# Mutating a minibinder against ribosomal protein eL31

The starting design was a 93-residue minibinder that lay against the large ribosomal subunit protein eL31 from Cuniculiplasma, touching a strand and a neighbouring helix. Every structure and binding outcome described here came from computation, not measurement.

Target sequence: MAEDSVNDEMLMNIPLRKAFASSKRRRADTAIKVIRENVAKFTKSDIENVWIDSKINEEIWKRGRFKIPTSIQVKVLKLQNEEIEVLMP

Starting binder sequence: SSRADELLEKFIREFGLEEDFPEDFIEEFARRARARLAELSEDASDAEIIAAIAESLESEFYDENGNPIDNKEDFTFTKEQIAMMAKSFLADQ

The binder's Thr76, Thr78, Glu80 and Gln81 hydrogen-bonded to the target strand at Leu11 and Asn13. Its Phe15, Phe77 and Met85 gathered around target Phe42, while its Glu14 and Asp92 formed salt bridges with target Lys44. All mutations were in the binder, and each mutant was built from and compared with the working design, the best one up to that point.

## p.Asp74Glu

Binder Asp74, in a loop, only grazed target Thr70 and Ser71. Lengthening it to glutamate left predicted binding essentially unchanged. Glu74 still brushed Thr70, and an extra methylene probably mattered little at such a peripheral position. The working design kept aspartate.

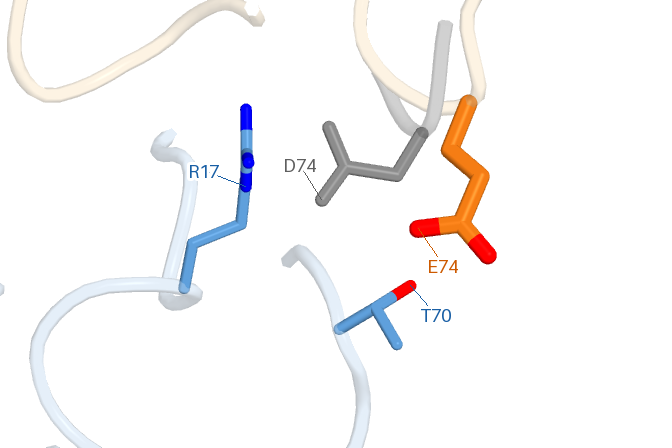
The p.Asp74Glu mutation near target Arg17 and Thr70, with the old side chain in gray, the new one in orange and target residues in blue. In every panel, a dashed line is a polar contact in that particular model; some don't hold up in repeat predictions, and the text doesn't count them.

## p.Met84Ile

Met84, in binder helix 4, rested against Met10 of the target strand. With isoleucine there, computed binding went down, and the complex could no longer be modelled reliably. Isoleucine is also hydrophobic, but its shorter, β-branched side chain may have lacked the reach this site needed. The mutation was dropped.

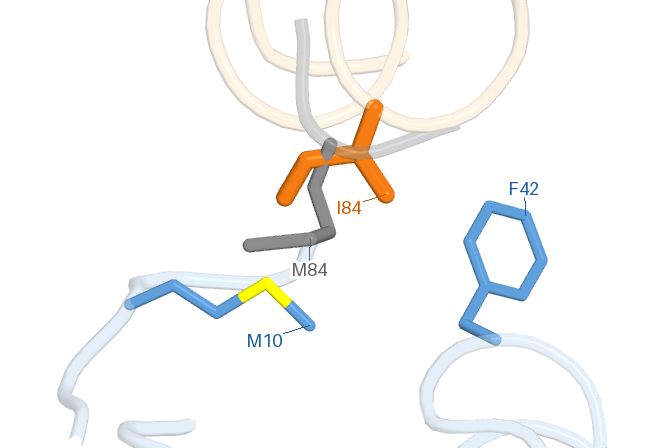
The p.Met84Ile mutation with target Met10 and Phe42.

## p.Glu19Arg + p.Gln81Arg

Binder Glu19, in a loop, lay against target Lys18 and formed a salt bridge with it. Gln81, in helix 4, contacted target Met12 and Phe42 and hydrogen-bonded to the Asn13 backbone. The double mutant had lower predicted affinity and was set aside. Its placement was uncertain. Arg19 might have repelled Lys18, and Arg81 might have crowded the strand, but the two effects could not be separated.

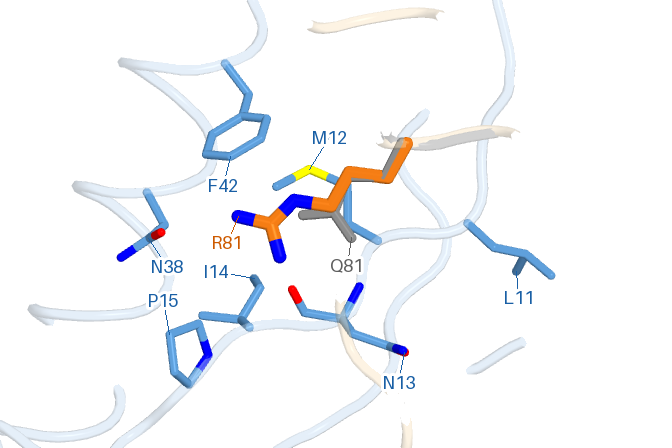
The p.Gln81Arg mutation, overlaid on the earlier design's pose, amid target Met12, Asn13 and Phe42.

## p.Phe77Leu

Phe77, in the binder loop before helix 4, leaned on target Phe42. Predicted binding was improved by leucine, and this mutant became the working design.

Leu77 itself only skimmed target Asn13. Elsewhere, binder Phe15 reached target Lys44, Asp20 gained a salt bridge to Lys41, and Asp74 made a backbone hydrogen bond to Ser71, which Phe75 stopped touching. The smaller side chain may have let the binder settle differently, with the benefit arising at other positions.

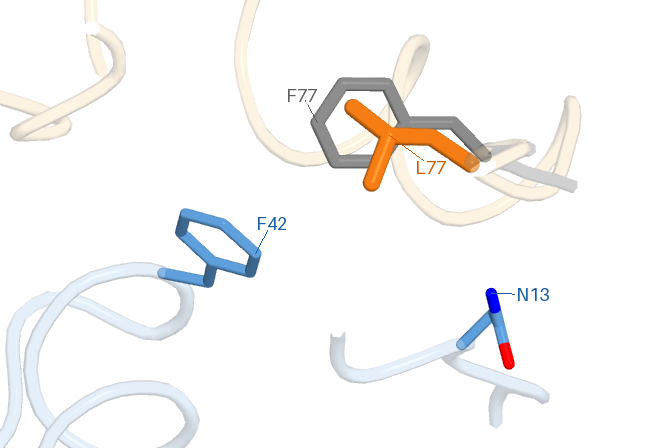
The p.Phe77Leu mutation beside target Asn13 and Phe42.

## p.Glu14Asp + p.Met84Phe

Glu14, in binder helix 1, paired with target Lys44, while Met84 contacted target Met10. Computed binding went up sharply with these two mutations, and both were carried forward.

Asp14 preserved the salt bridge, and Phe84 spread across target Asp8, Met10 and Thr43. Binder Glu19 and Asp20 gained polar contacts with target Lys41 and Asn38, respectively, and Leu77 met Pro15. Binder Phe15 lost its backbone hydrogen bond to Lys41, and Gln81 left Phe42. A broad ring bridging the target's strand and helix was a plausible source of the gain, although the shorter acid could also have contributed.

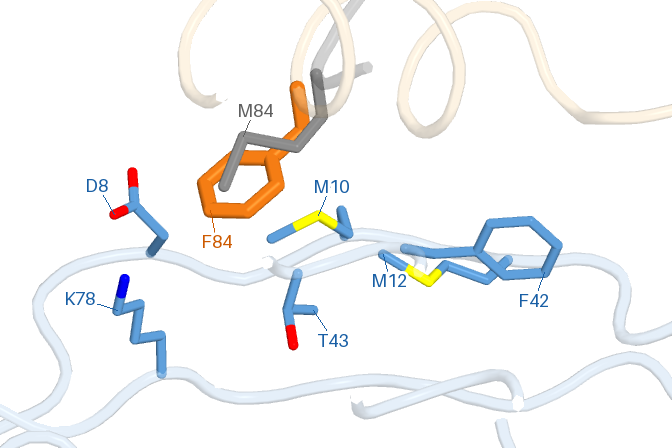
The p.Met84Phe mutation with target Asp8, Met10, Thr43 and their neighbours.

## p.Asp14Asn

Binder Asp14 held the salt bridge to target Lys44. Replacing it with its amide was expected to reduce affinity greatly. Asn14 made only glancing contact with target Lys41 and Lys44, while binder Asp74 lost a hydrogen bond to Thr70 and Leu77 left Pro15. Since asparagine is nearly the same size as aspartate, the missing charge was the likely cause. Asp14 stayed.

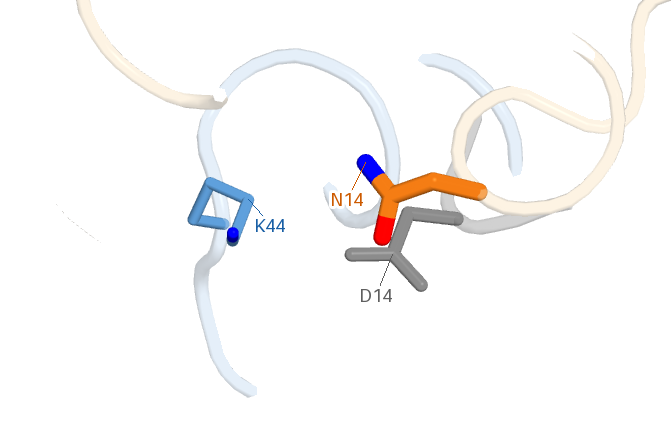
The p.Asp14Asn mutation opposite target Lys44.

## p.Leu77Gln

In the working design, binder Leu77 sat against target Pro15. Predicted affinity was much lower with glutamine, so leucine was retained. No dependable binding arrangement emerged. Both phenylalanine and leucine had been accommodated here, suggesting that a polar amide was a poor match for the nonpolar surroundings.

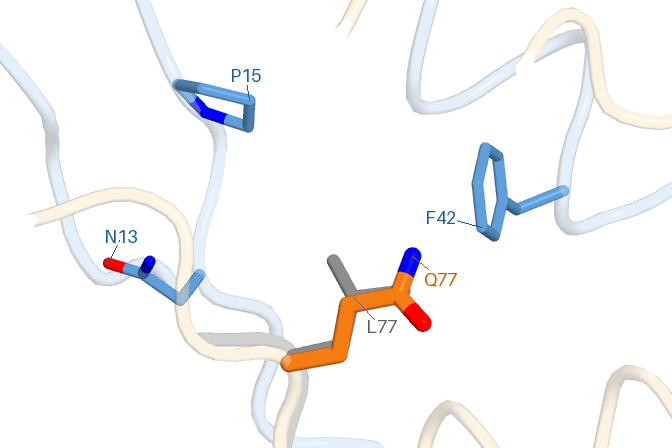
The p.Leu77Gln mutation near target Asn13, Pro15 and Phe42.

## p.Phe84Tyr + p.Ser88Ala

Binder Phe84 covered target Asp8, Met10 and Thr43, and Ser88, a helical turn further on, touched target Lys44. Together the mutations improved predicted binding, and the pair entered the working design.

Tyr84 kept the ring's contacts and added a hydrogen bond to target Lys78. Ala88 stayed against Lys44, which binder Asp14 now also nestled against, while Leu77 lost contact with Pro15. The new hydroxyl could have helped, as could alanine's preference for helices, but neither was tested alone.

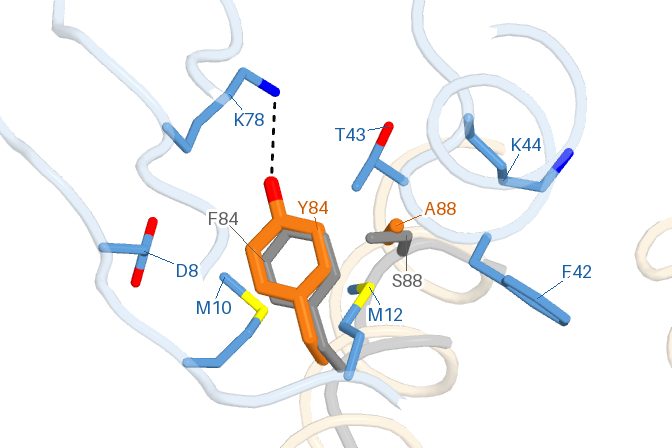
The p.Phe84Tyr + p.Ser88Ala mutations with target residues including Asp8, Met10, Thr43, Lys44 and Lys78.

## p.Asp14Gln

Binder Asp14 now met target Lys44 through both close packing and a salt bridge. Computed binding fell steeply with glutamine, which was not kept. Gln14 scarcely reached Lys44, and binder Phe89 lost contact with that lysine too. Binder Lys10 also moved away from it, but easing that potential repulsion evidently did not compensate. As with asparagine, the result pointed to a need for negative charge.

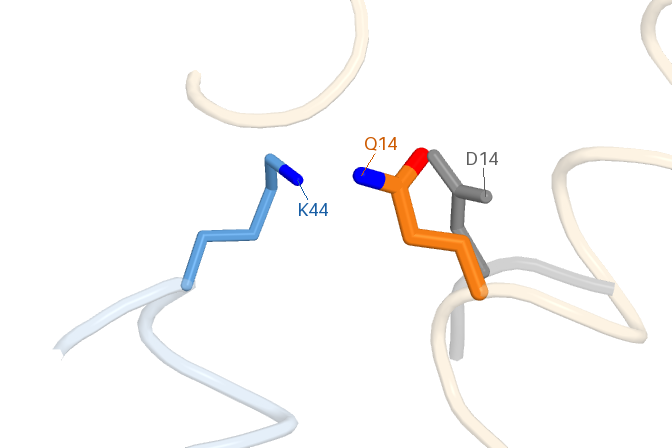
The p.Asp14Gln mutation facing target Lys44.

## p.Tyr84Phe + p.Lys87Tyr

Binder Tyr84 lay over target Asp8, Met10 and Thr43 and bonded to Lys78, while Lys87, also in helix 4, formed a salt bridge with Asp8. Predicted binding was strongly reduced, and the working design stood.

Phe84 touched only Met10 and Thr43, Tyr87 found no lasting partner, and binder Asp14 sat less snugly against target Lys44. Losing both polar links at this end of the site probably hurt, though their individual shares were unknown.

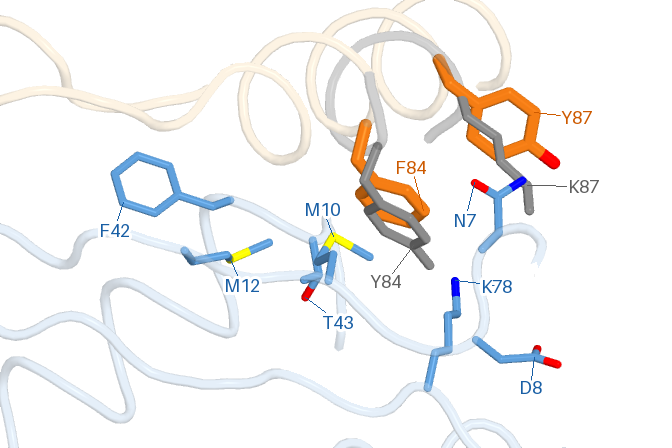
The p.Tyr84Phe + p.Lys87Tyr mutations near target Asp8, Met10, Thr43 and Lys78.

## p.Phe75Leu + p.Glu80Met

Binder Phe75, in the loop, covered target Asn13, Ile14, Pro15 and Ser71. Glu80, in helix 4, touched target Met10 and hydrogen-bonded to the Leu11 backbone. This combination was expected to reduce affinity and was not adopted.

Leu75 had no persistent target contact, and Met80 kept Met10 but lost the hydrogen bond. Binder Phe21 and Pro22 picked up target Pro15 and Arg17, respectively, apparently without making up the difference. Either the missing ring or the missing carboxylate could have been responsible.

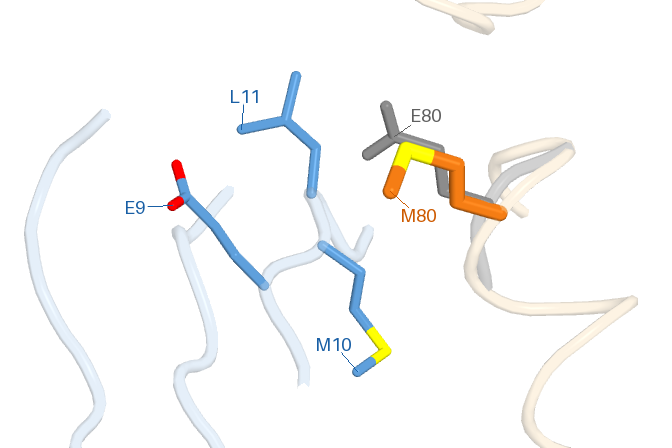
The p.Glu80Met mutation alongside target Glu9, Met10 and Leu11.

## p.Gly16Met + p.Met85Phe

Gly16, in a binder loop, lightly touched target Lys41, and Met85, in helix 4, pressed against target Phe42. The mutant's predicted affinity was far lower, and it was discarded. The model could not place it with confidence. Replacing glycine may have strained the loop, or a rigid ring may have fitted poorly where flexible methionine had been.

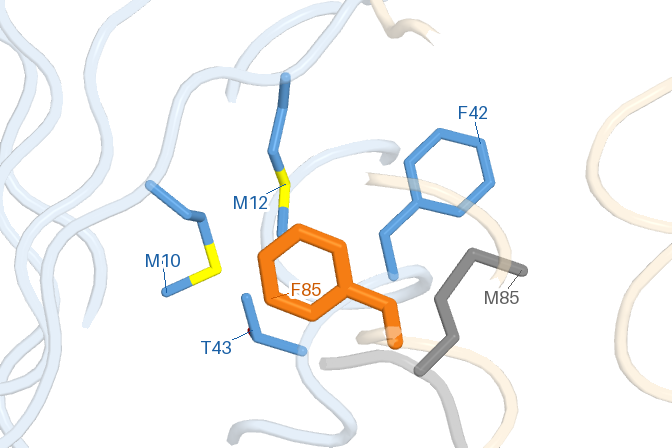
The p.Met85Phe mutation, superimposed on the earlier design's pose, near target Met10, Met12, Phe42 and Thr43.

## p.Asp92Ser

Asp92, near the end of binder helix 4, lay against target Lys44 and formed a salt bridge with it. Serine lowered computed binding, so aspartate remained. Ser92 still touched the lysine but could not pair with its charge, and binder Asp14 and Phe89 lost their packing against it. This acid seemed to help organize the site, though removing it cost less than neutralizing Asp14.

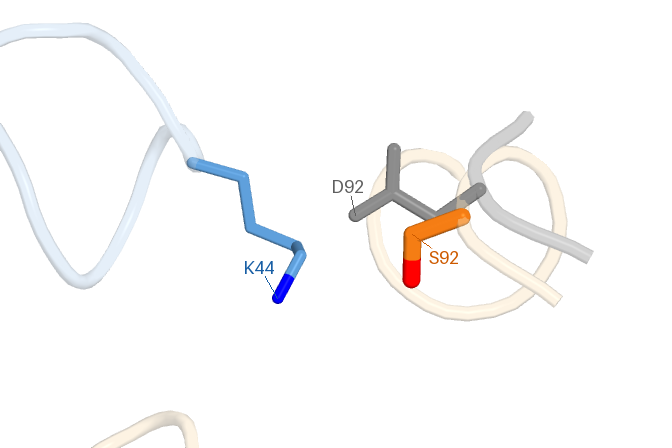
The p.Asp92Ser mutation next to target Lys44.

## p.Tyr84Gln

Binder Tyr84 spanned target Asp8, Met10 and Thr43, with its hydrogen bond to Lys78. Glutamine brought a large drop in predicted affinity and was rejected. Gln84 contacted only Met10. Binder Lys87 lost its salt bridge to target Asp8 and Asp14 loosened against Lys44, although Glu19 gained contact with Lys18. Hydrogen-bonding ability apparently could not substitute for the ring's reach and surface.

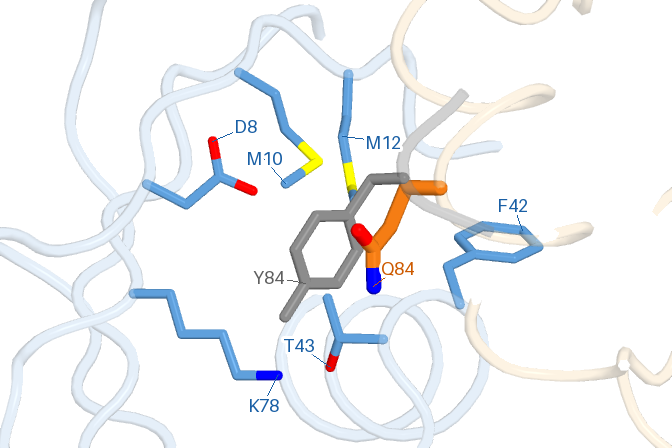
The p.Tyr84Gln mutation with target residues including Asp8, Met10, Thr43 and Lys78.

## p.Asp14Ser + p.Glu80Lys

Binder Asp14 paired with target Lys44, and Glu80 contacted target Met10 and the Leu11 backbone. Computed binding went down substantially, leaving the working design as it was. The mutant's position on the target was unresolved. The result agreed with the other neutral residues at position 14, but lysine's inability to accept a backbone hydrogen bond may have added to the loss.

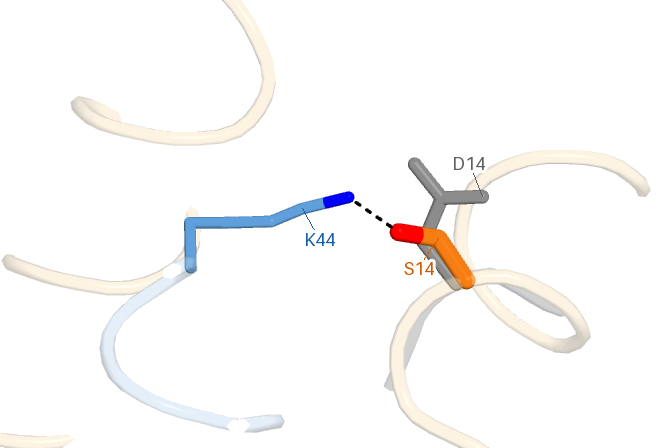
The p.Asp14Ser mutation across from target Lys44.

## p.Gly16Thr + p.Phe75Ser

Binder Gly16 brushed target Lys41, while Phe75 lay across target Asn13, Ile14, Pro15 and Ser71. Predicted binding was heavily reduced, and neither mutation was kept. There was no trustworthy model of the complex. Serine was probably too small to cover that patch, though a branched residue in place of glycine could also have disturbed its loop.

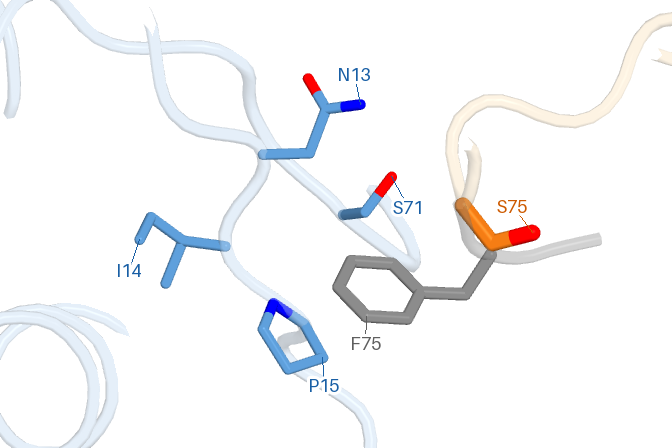
The p.Phe75Ser mutation, laid over the earlier design's pose, by target Asn13, Ile14, Pro15 and Ser71.

## p.Phe75His + p.Ala88Ser

Binder Phe75 occupied the patch around target Pro15, and Ala88 touched target Lys44. The pair was expected to reduce affinity considerably and was not carried forward. His75 only grazed target Asn13. Ser88 maintained contact with Lys44, but binder Asp14 fitted less closely there. A smaller, more polar ring seemed a poor replacement for phenylalanine, although the return to serine may have shared the blame.

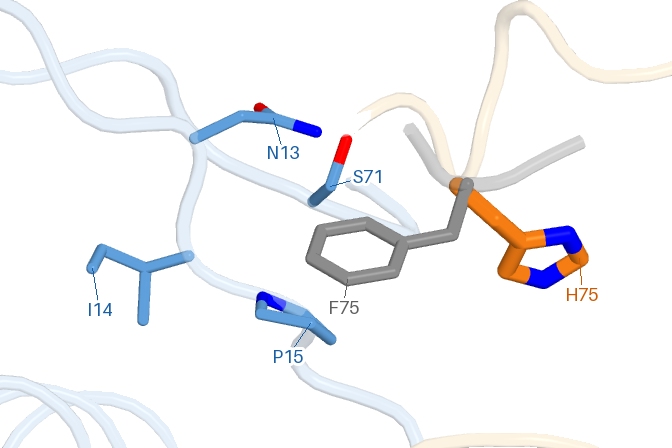
The p.Phe75His mutation near target Asn13, Ile14, Pro15 and Ser71.

## The final design

The best design overall carried p.Glu14Asp + p.Phe77Leu + p.Met84Tyr + p.Ser88Ala. Its predicted affinity was far higher than that of the starting design, and its interface was modelled with confidence.

Final binder sequence: SSRADELLEKFIRDFGLEEDFPEDFIEEFARRARARLAELSEDASDAEIIAAIAESLESEFYDENGNPIDNKEDFTLTKEQIAYMAKAFLADQ

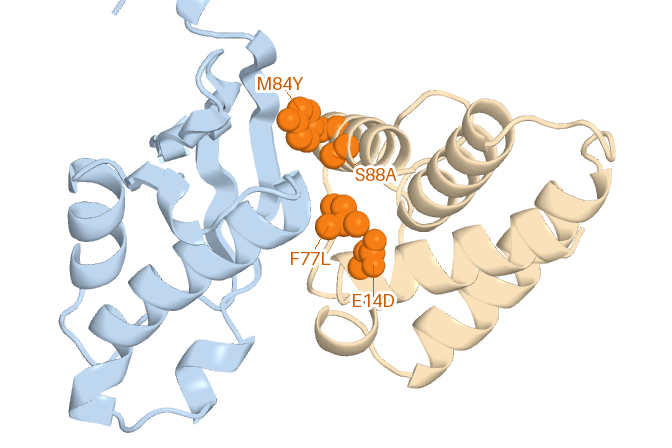
The whole final complex, with the target in pale blue, the binder in pale orange and the side chains that differ from the start as orange spheres.

## What this target wants from a binder

The predictions favored acids at binder positions 14 and 92 to pair with target Lys44, surrounded by Phe15, Ala88 and Phe89. They favored a large aromatic at position 84, with tyrosine covering target Asp8, Met10 and Thr43 and reaching Lys78. At position 77, leucine was preferred to both phenylalanine and glutamine, and it finally lay against target Phe42 alongside binder Phe15 and Met85.

Binder Thr76, Thr78, Glu80 and Gln81 supplied hydrogen bonds along the target strand throughout the start and finish. The predictions also supported keeping binder Phe75 over target Pro15, Lys87 beside target Asp8, and Gly16 in its loop, although these, like Glu80, Gln81 and Met85, were only replaced in double mutants.

The changes most clearly disfavored by the predictions were neutralizing either acid at target Lys44, making binder position 77 polar, and putting isoleucine or glutamine at position 84.